# Mutating a nanobody against a putative phage metallopeptidase

The target is a putative phage metallopeptidase domain-containing protein from Archaea.

Target sequence: MIEYFPADDIKNRVDEIIDLLMFDHVRAGNVYCVRSRGSQSRRTIARIHGLGRIWQLAMKIDATYIIEVISEQFDPLGKEGQDRVLVHELLHIPHGFQGGFRHHKDHVTRENVDVWFKRLLEKRRELGRLRKD

Starting nanobody, numbered sequentially rather than by an antibody scheme: QVQLVESGGGLVQPGGSLRLSCAASGFTLSTNNQYWVRQAPGKGPEWLSHMMPDGGTTKYTDSVKGRFTISRDNAKNTLYLQMNSLKPDDTAVYYCVALIDEEPDKNYWGQGTQVTVSS

Here is the predicted structure of the unmutated complex.
């Protein structure tokens, strides 16, 4: 049985990534983060969920995304592995921010995870220099 | 297509040593993250060590720190776990696990190699 929990720590990391990488198309207030436990899959580390158009219309709410991390697979990865996963989930969000996804067959998303992760490291290093000055 | 194959397990006496190998095919280890994970009978998986793409930062769980060493030979596309001062509690199936750029929200697991530490 899968159980879900709030993940404010993941939300804080996701918000930092959105800000540092200037993902201006991502409405951070409409991205939520949860943890799950009890999954029998040892392969899946994280999922992104989008609120479909029919729900948006019926409930009269804007497009919304949820990043789920599967605790058993995500928590042991260390910071670099975890950050790469979070960057990857955010890259699934299309520039329209409409509740759909960019798929892995979109070579731009797949080919760019390492590039965006390295850019994240550079931005963090730049902030470290500014605080010293 | 993506494949991880562990080898080097076996029966060893307490205090002994073993070197596990994980041969990777279908992707390059040096651009991805790898882990060693073990699962003892009746227990959940224990994540032992982490090899980063650049080969720099490694992490060890407390139960193996100082006794086990993770390493990688990029020319052979092979990950290693050197296991020294083995104890009966180290008895488990040992797995090589990798994240790859193609599906970074997924883990790839080998079939595992049995290590048995017994008098």
């Amino acid at each position: 049985m899968i159980e879900y929990f709030p993940a404010d720590d993941i939300k804080n990391r996701v918000d930092e990534i959105i800000d540092l990488l200037m993902f201006d198309h991502v409405r951070a207030g409409n991205v939520y983060c949860v943890r799950s436990r009890g999954s029998q899959s040892r392969r899946t580390i994280a999922r992104i969920h989008g609120l479909g158009r029919i729900w948006q219309l019926a409930m009269k709410i804007d497009a919304t995304y949820i990043i789920e991390v599967i605790s058993e697979q995500f928590d042991p990865l260390g910071k670099e592995g975890q950050d790469r996963v979070l960057v990857h989930e955010l890259l699934h969000i299309p520039h329209g921010f409409q509740g759909g996804f960019r798929h892995h067959k979109d070579h731009v998303t797949r080919e760019n995870v390492d590039v965006w992760f390295k850019r994240l490291l550079e931005k963090r290093r730049e902030l470290g220099r500014l605080r010293k000055d | 297509q993506v494949q991880l194959v562990e080898s080097g397990g076996g029966l060893v006496q307490p205090g002994g040593s073993l070197r596990l190998s994980c041969a990777a095919s279908g992707f390059t280890l040096s651009t991805n993250n790898q882990y060693w994970v073990r699962q003892a009978p009746g227990k959940g998986p224990e994540w032992l060590s982490h090899m980063m793409p650049d080969g720099g930062t490694t992490k060890y769980t407390d139960s193996v720190k100082g006794r086990f060493t993770i390493s990688r030979d990029n020319a052979k596309n092979t990950l290693y776990l050197q296991m020294n001062s083995l104890k009966p509690d180290d008895t488990a199936v040992y797995y090589c696990v990798a994240l790859i750029d193609e599906e970074p929200d997924k883990n790839y697991w080998g079939q595992g190699t049995q290590v048995t530490v017994s008098s």

All structures and changes in binding described here are computed predictions, not measurements.

1. D105L+N107A, in CDR3, is predicted to stabilize the complex greatly. D105 lay near the target's E89, acid against acid. Leucine removes that pairing, packs on target I45, V85 and H88, and keeps the backbone hydrogen bond to I45. A107 gives up a hydrogen bond to target Q73 but still pairs with the backbone of R43. Relief of repulsion and better hydrophobic packing are plausible causes, though neither mutation is tested alone. This variant becomes the reference, the design on which further mutations are made.

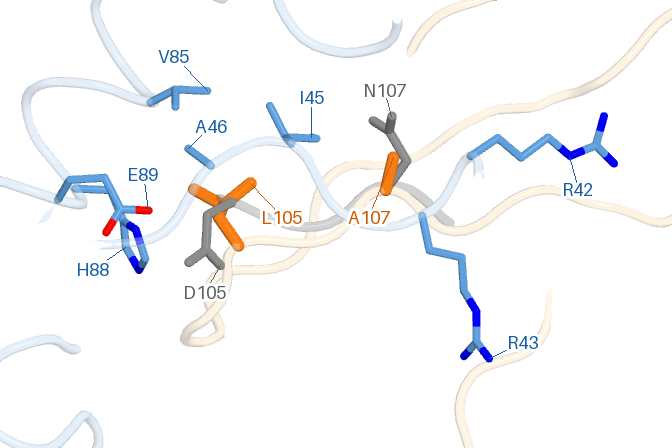
D105L+N107A near target R43, I45, V85, H88 and E89, with old side chains gray, new ones orange and target residues blue. Dashes in these pictures mark polar contacts in a single prediction; some don't hold up in repeat predictions, and the text doesn't count them.

2. T31D+D101Y+E102G is predicted to destabilize the complex severely. In the reference, T31 of CDR1 contacts target R84 and R110, while in CDR3 D101 forms a salt bridge with R84 and the E102 backbone bonds to target H88. The variant has no reliable bound structure, so the cause is unclear, and it is dropped.

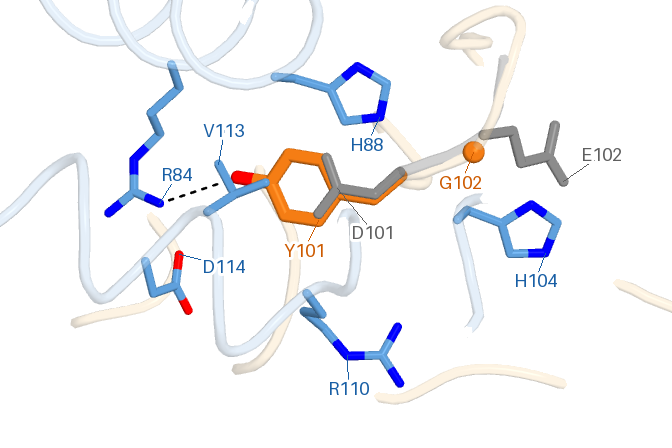
D101Y+E102G with target R84, H88, H104 and R110.

3. With L99F, the prediction is a strongly destabilized complex. L99, near the start of CDR3, rests on target I45 and L77. Phenylalanine is also hydrophobic, but its rigid ring may be too bulky here. No dependable placement emerges, and leucine stays.

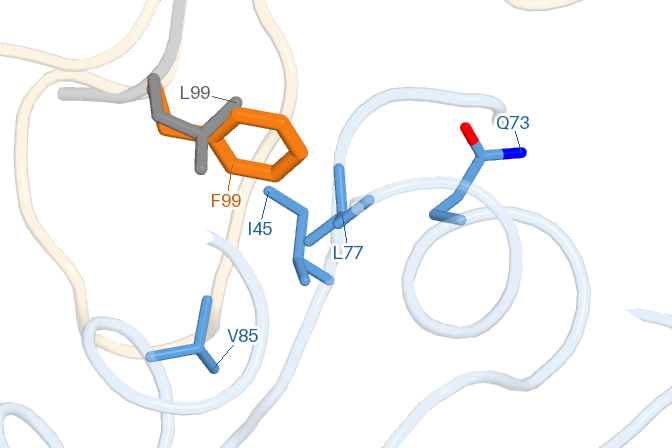
L99F overlaid on the reference pose, beside target I45, Q73, L77 and V85.

4. P104F+L105Y+A107K is predicted to destabilize the complex sharply. These CDR3 residues had lain against the target, P104 on R47, L105 on I45, V85 and H88, and A107 along R43 and I45. All become larger, and the lysine adds positive charge near an arginine. Crowding or repulsion could be responsible, but the binding mode is too uncertain to say. The reference stands.

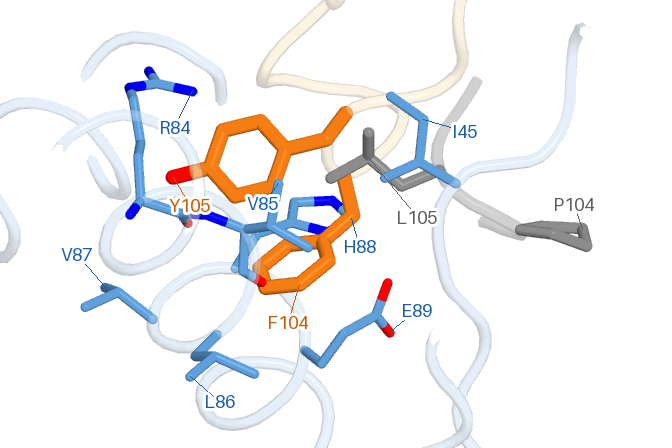
L105Y+P104F overlaid on the reference pose, near target I45, V85, H88 and E89.

5. M52E, in CDR2, is predicted to be heavily destabilizing. Methionine packs on target E80 and F117. Glutamate would be a poor partner for the aromatic ring and could repel E80, although no trustworthy model of the complex shows this. M52 is kept.

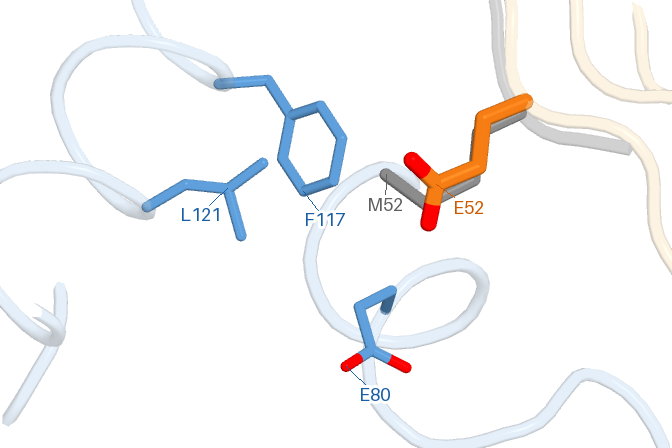
M52E overlaid on the reference pose, with target E80, F117 and L121.

6. A large destabilization is predicted for F27Y+E103T+P104L. F27 of CDR1 only grazes target R110. In CDR3, E103 packs on target R47, I48 and H92 and bonds to the I48 backbone, with P104 also against R47. Shortening the glutamate or losing proline's rigidity might unsettle the loop, but the variant cannot be placed with confidence and is set aside.

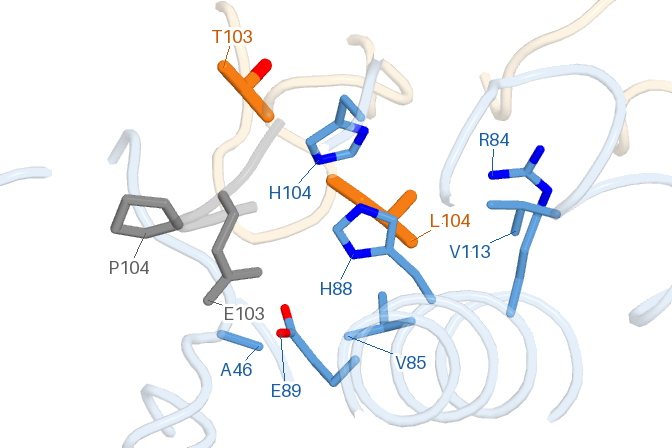
E103T+P104L overlaid on the reference pose, near target A46, H88, E89 and H104.

7. N33D, in CDR1, is predicted to stabilize the complex. Asparagine made only marginal contact with target G81 and R84. Aspartate, nearly the same shape but negatively charged, forms a salt bridge with R84, which probably explains the gain. The binder's M52 and P53 also settle on R84 and its D54 pairs with target K118, while T31 and N32 lose their hydrogen bonds to R84. This is the new reference.

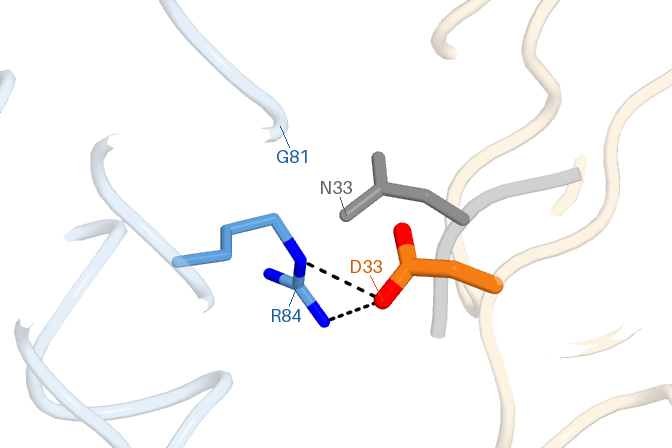
N33D beside target G81 and R84.

8. M52Y+K106D is predicted to destabilize the complex greatly. M52 fits against target E80, R84 and F117, where a stiff ring may not replace a flexible chain. K106 in CDR3 merely brushes target R43, T44 and I45. Without a credible bound structure the two effects cannot be separated, and neither mutation is kept.

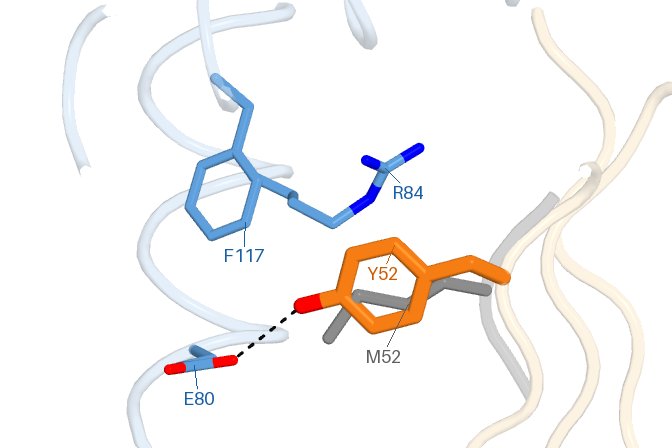
M52Y with target E80, R84 and F117.

9. L99S is predicted to destabilize the complex. Leucine packed on target I45, which the small, polar serine hardly reaches, and the binder's Y35 loses its hydrogen bond to the backbone of target L77. Taken with L99F, this suggests that the site prefers a medium-sized aliphatic side chain. The reference is unchanged.

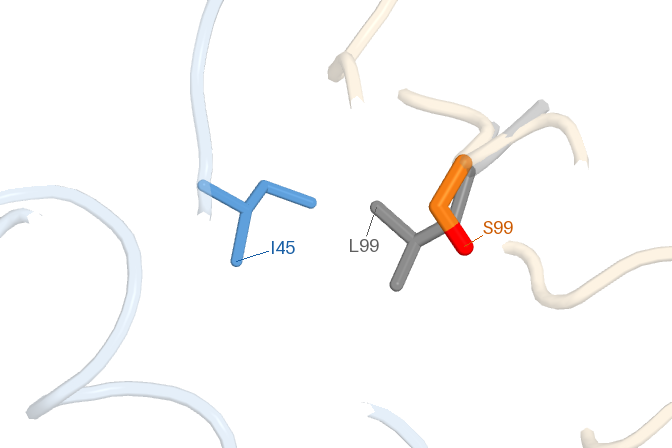
L99S next to target I45.

10. For A107V, the predicted destabilization is severe. A107 lies on target I45, its backbone hydrogen-bonded to that of R43. Valine branches right beside the main chain and may obstruct this close approach, though no reliable pose is available to confirm it. Alanine remains.

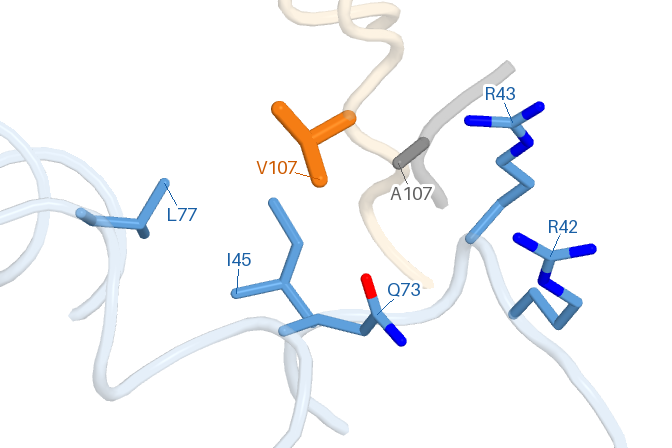
A107V among target R42, R43, I45, Q73 and L77.

11. P53L+D101N is predicted to destabilize the complex strongly. In CDR2, L53 keeps proline's contact with target R84 and adds D114. N101 keeps the hydrogen bond to target H88 and adds others to H104 and the V108 backbone. These gains do not explain the result. The loss may lie elsewhere, since the binder's D33 and M52 no longer pack on R84 and the salt bridge from D54 to target K118 disappears. The variant is discarded.

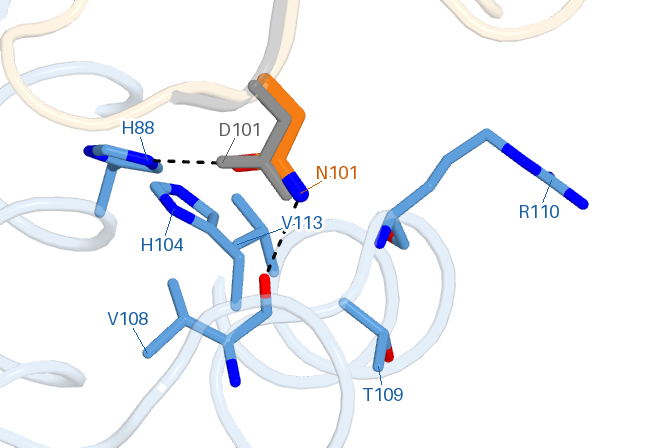
D101N with target H88, H104, V108 and R110.

12. Together, L99V+E102G+K106E are predicted to stabilize the complex. V99 packs on target I45 and L77, where leucine had been touching only I45. G102 loses a backbone hydrogen bond to target H88 but may let CDR3 bend more freely. E106 packs on target R43, putting an acid in place of a base beside the arginine, although no salt bridge appears. The binder's framework residue V37 also meets target P76. The credit cannot be divided, and all three mutations enter the reference.

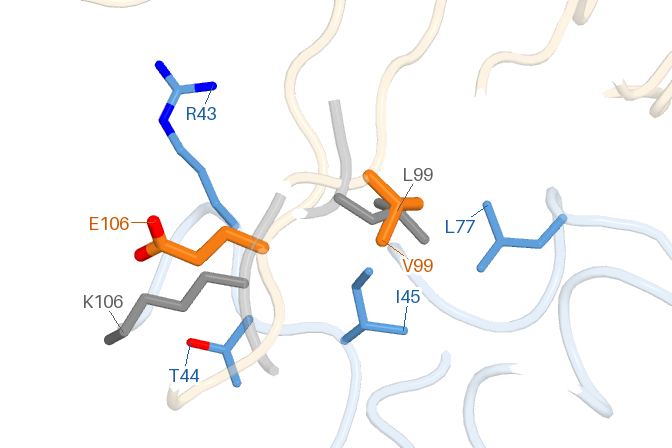
L99V+K106E beside target R43, T44, I45 and L77.

13. T31D+D101Y is predicted to stabilize the complex. D31 retains threonine's backbone hydrogen bond to target R110 and brings negative charge near it. Y101 trades aspartate's hydrogen bonds to target H104 and R110 for one to R84, and packs on H88, R110 and V113. Either mutation could supply the gain, and both are carried forward. With G102 already present, this completes the set that fared so poorly in variant 2. The background now includes N33D, L99V and K106E, so the effect of the set evidently depends on context.

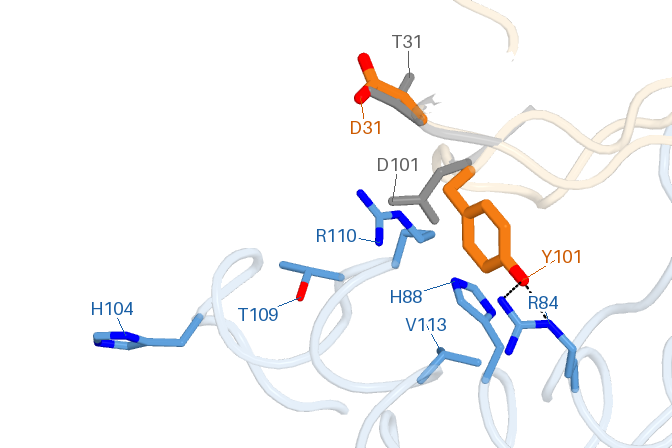
D101Y+T31D with target R84, H88, R110 and V113.

14. L105V is predicted to destabilize the complex. Valine keeps the backbone pairing with target I45 and packs on I45, A46 and H88, but no longer reaches V85. The binder's E103 also loses its hydrogen bond to target H92. Leucine's extra length seems to matter, and it stays.

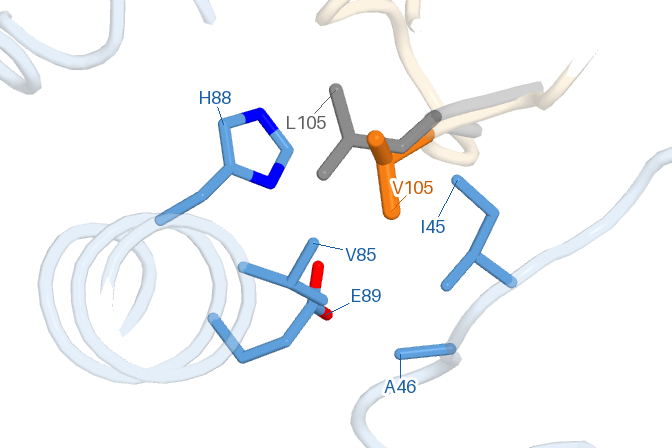
L105V among target I45, A46, V85, H88 and E89.

15. On the current reference, M52E is again predicted to destabilize the complex greatly. Glutamate forms salt bridges with target R84 and K118, but it also sits near the acidic E80 and D114 and gives up methionine's packing on F117. Repulsion and lost hydrophobic contact apparently outweigh the new ion pairs, so M52 is retained.

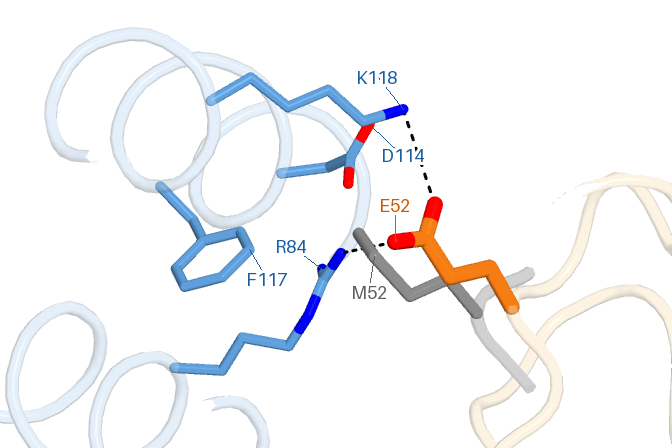
M52E with target R84, D114, F117 and K118.

16. P53Y is predicted to leave the stability of the complex essentially unchanged. Tyrosine keeps proline's contact with target R110 and extends to D114. The binder's D54 gains a salt bridge with target K118 but also approaches the like-charged D114, and these effects may cancel. The reference keeps proline.

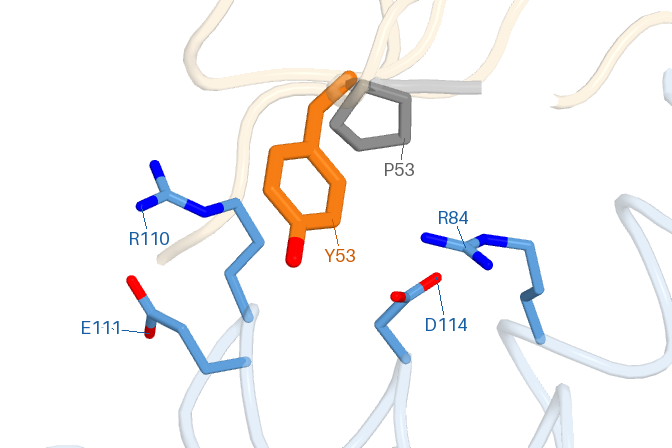
P53Y near target R84, R110, E111 and D114.

17. N32Y+P53A+L105A is predicted to destabilize the complex. CDR1 position 32 has no lasting target contact before or after, and A53 still touches target R110. A105 keeps the backbone pairing with target I45 but loses the packing on V85 and H88. That is the likeliest cause, in line with L105V, although it is not isolated here. The variant is not kept.

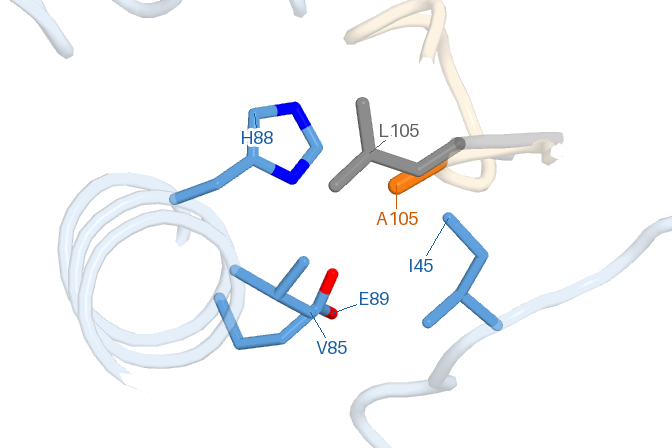
L105A with target I45, V85, H88 and E89.

The best design is variant 13, which carries T31D+N33D+L99V+D101Y+E102G+D105L+K106E+A107 in place of N107. It is confidently modelled and is predicted to form a far more stable complex than the starting nanobody.

Final sequence: QVQLVESGGGLVQPGGSLRLSCAASGFTLSDNDQYWVRQAPGKGPEWLSHMMPDGGTTKYTDSVKGRFTISRDNAKNTLYLQMNSLKPDDTAVYYCVAVIYGEPLEAYWGQGTQVTVSS

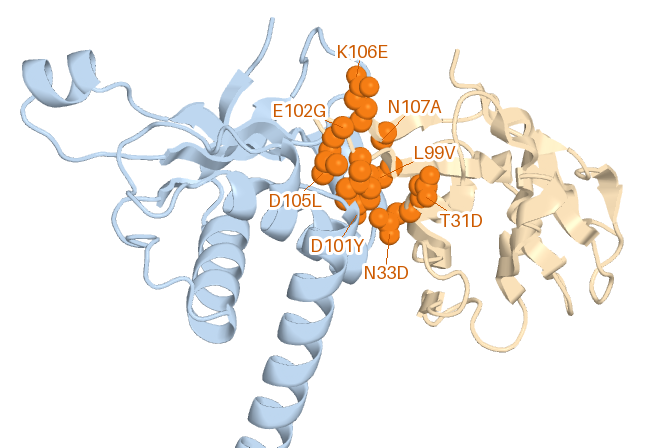
The final complex, with the target pale blue, the binder pale orange and side chains that differ from the start shown as orange spheres.

For this target, the predictions favor a CDR3 whose backbone pairs with target I45 and R43 through binder positions 105 and 107. Leucine suits 105, where it reaches target V85 and H88, and alanine suits 107. Position 99 does best with valine or leucine against target I45 and L77. Nearby, the binder's Y35, V37, P45, W47 and W109 cover the target's surface from P76 to G81.

Charge is favored where it has a suitable partner, most clearly aspartate at binder position 33 against target R84. The best design also pairs K59 with target E80, bonds E103 to target H88 and H92, and lays Y101 across target H88, R110 and V113. It places D31 by target R110 and E106 by target R43, though these two and Y101 were favored only in combinations. Methionine at 52 is preferred against target R84 and F117.

The predictions argue against glutamate at 52, phenylalanine or serine at 99, and valine at 107. At 105 they disfavor side chains shorter than leucine and, probably, an acid facing target E89.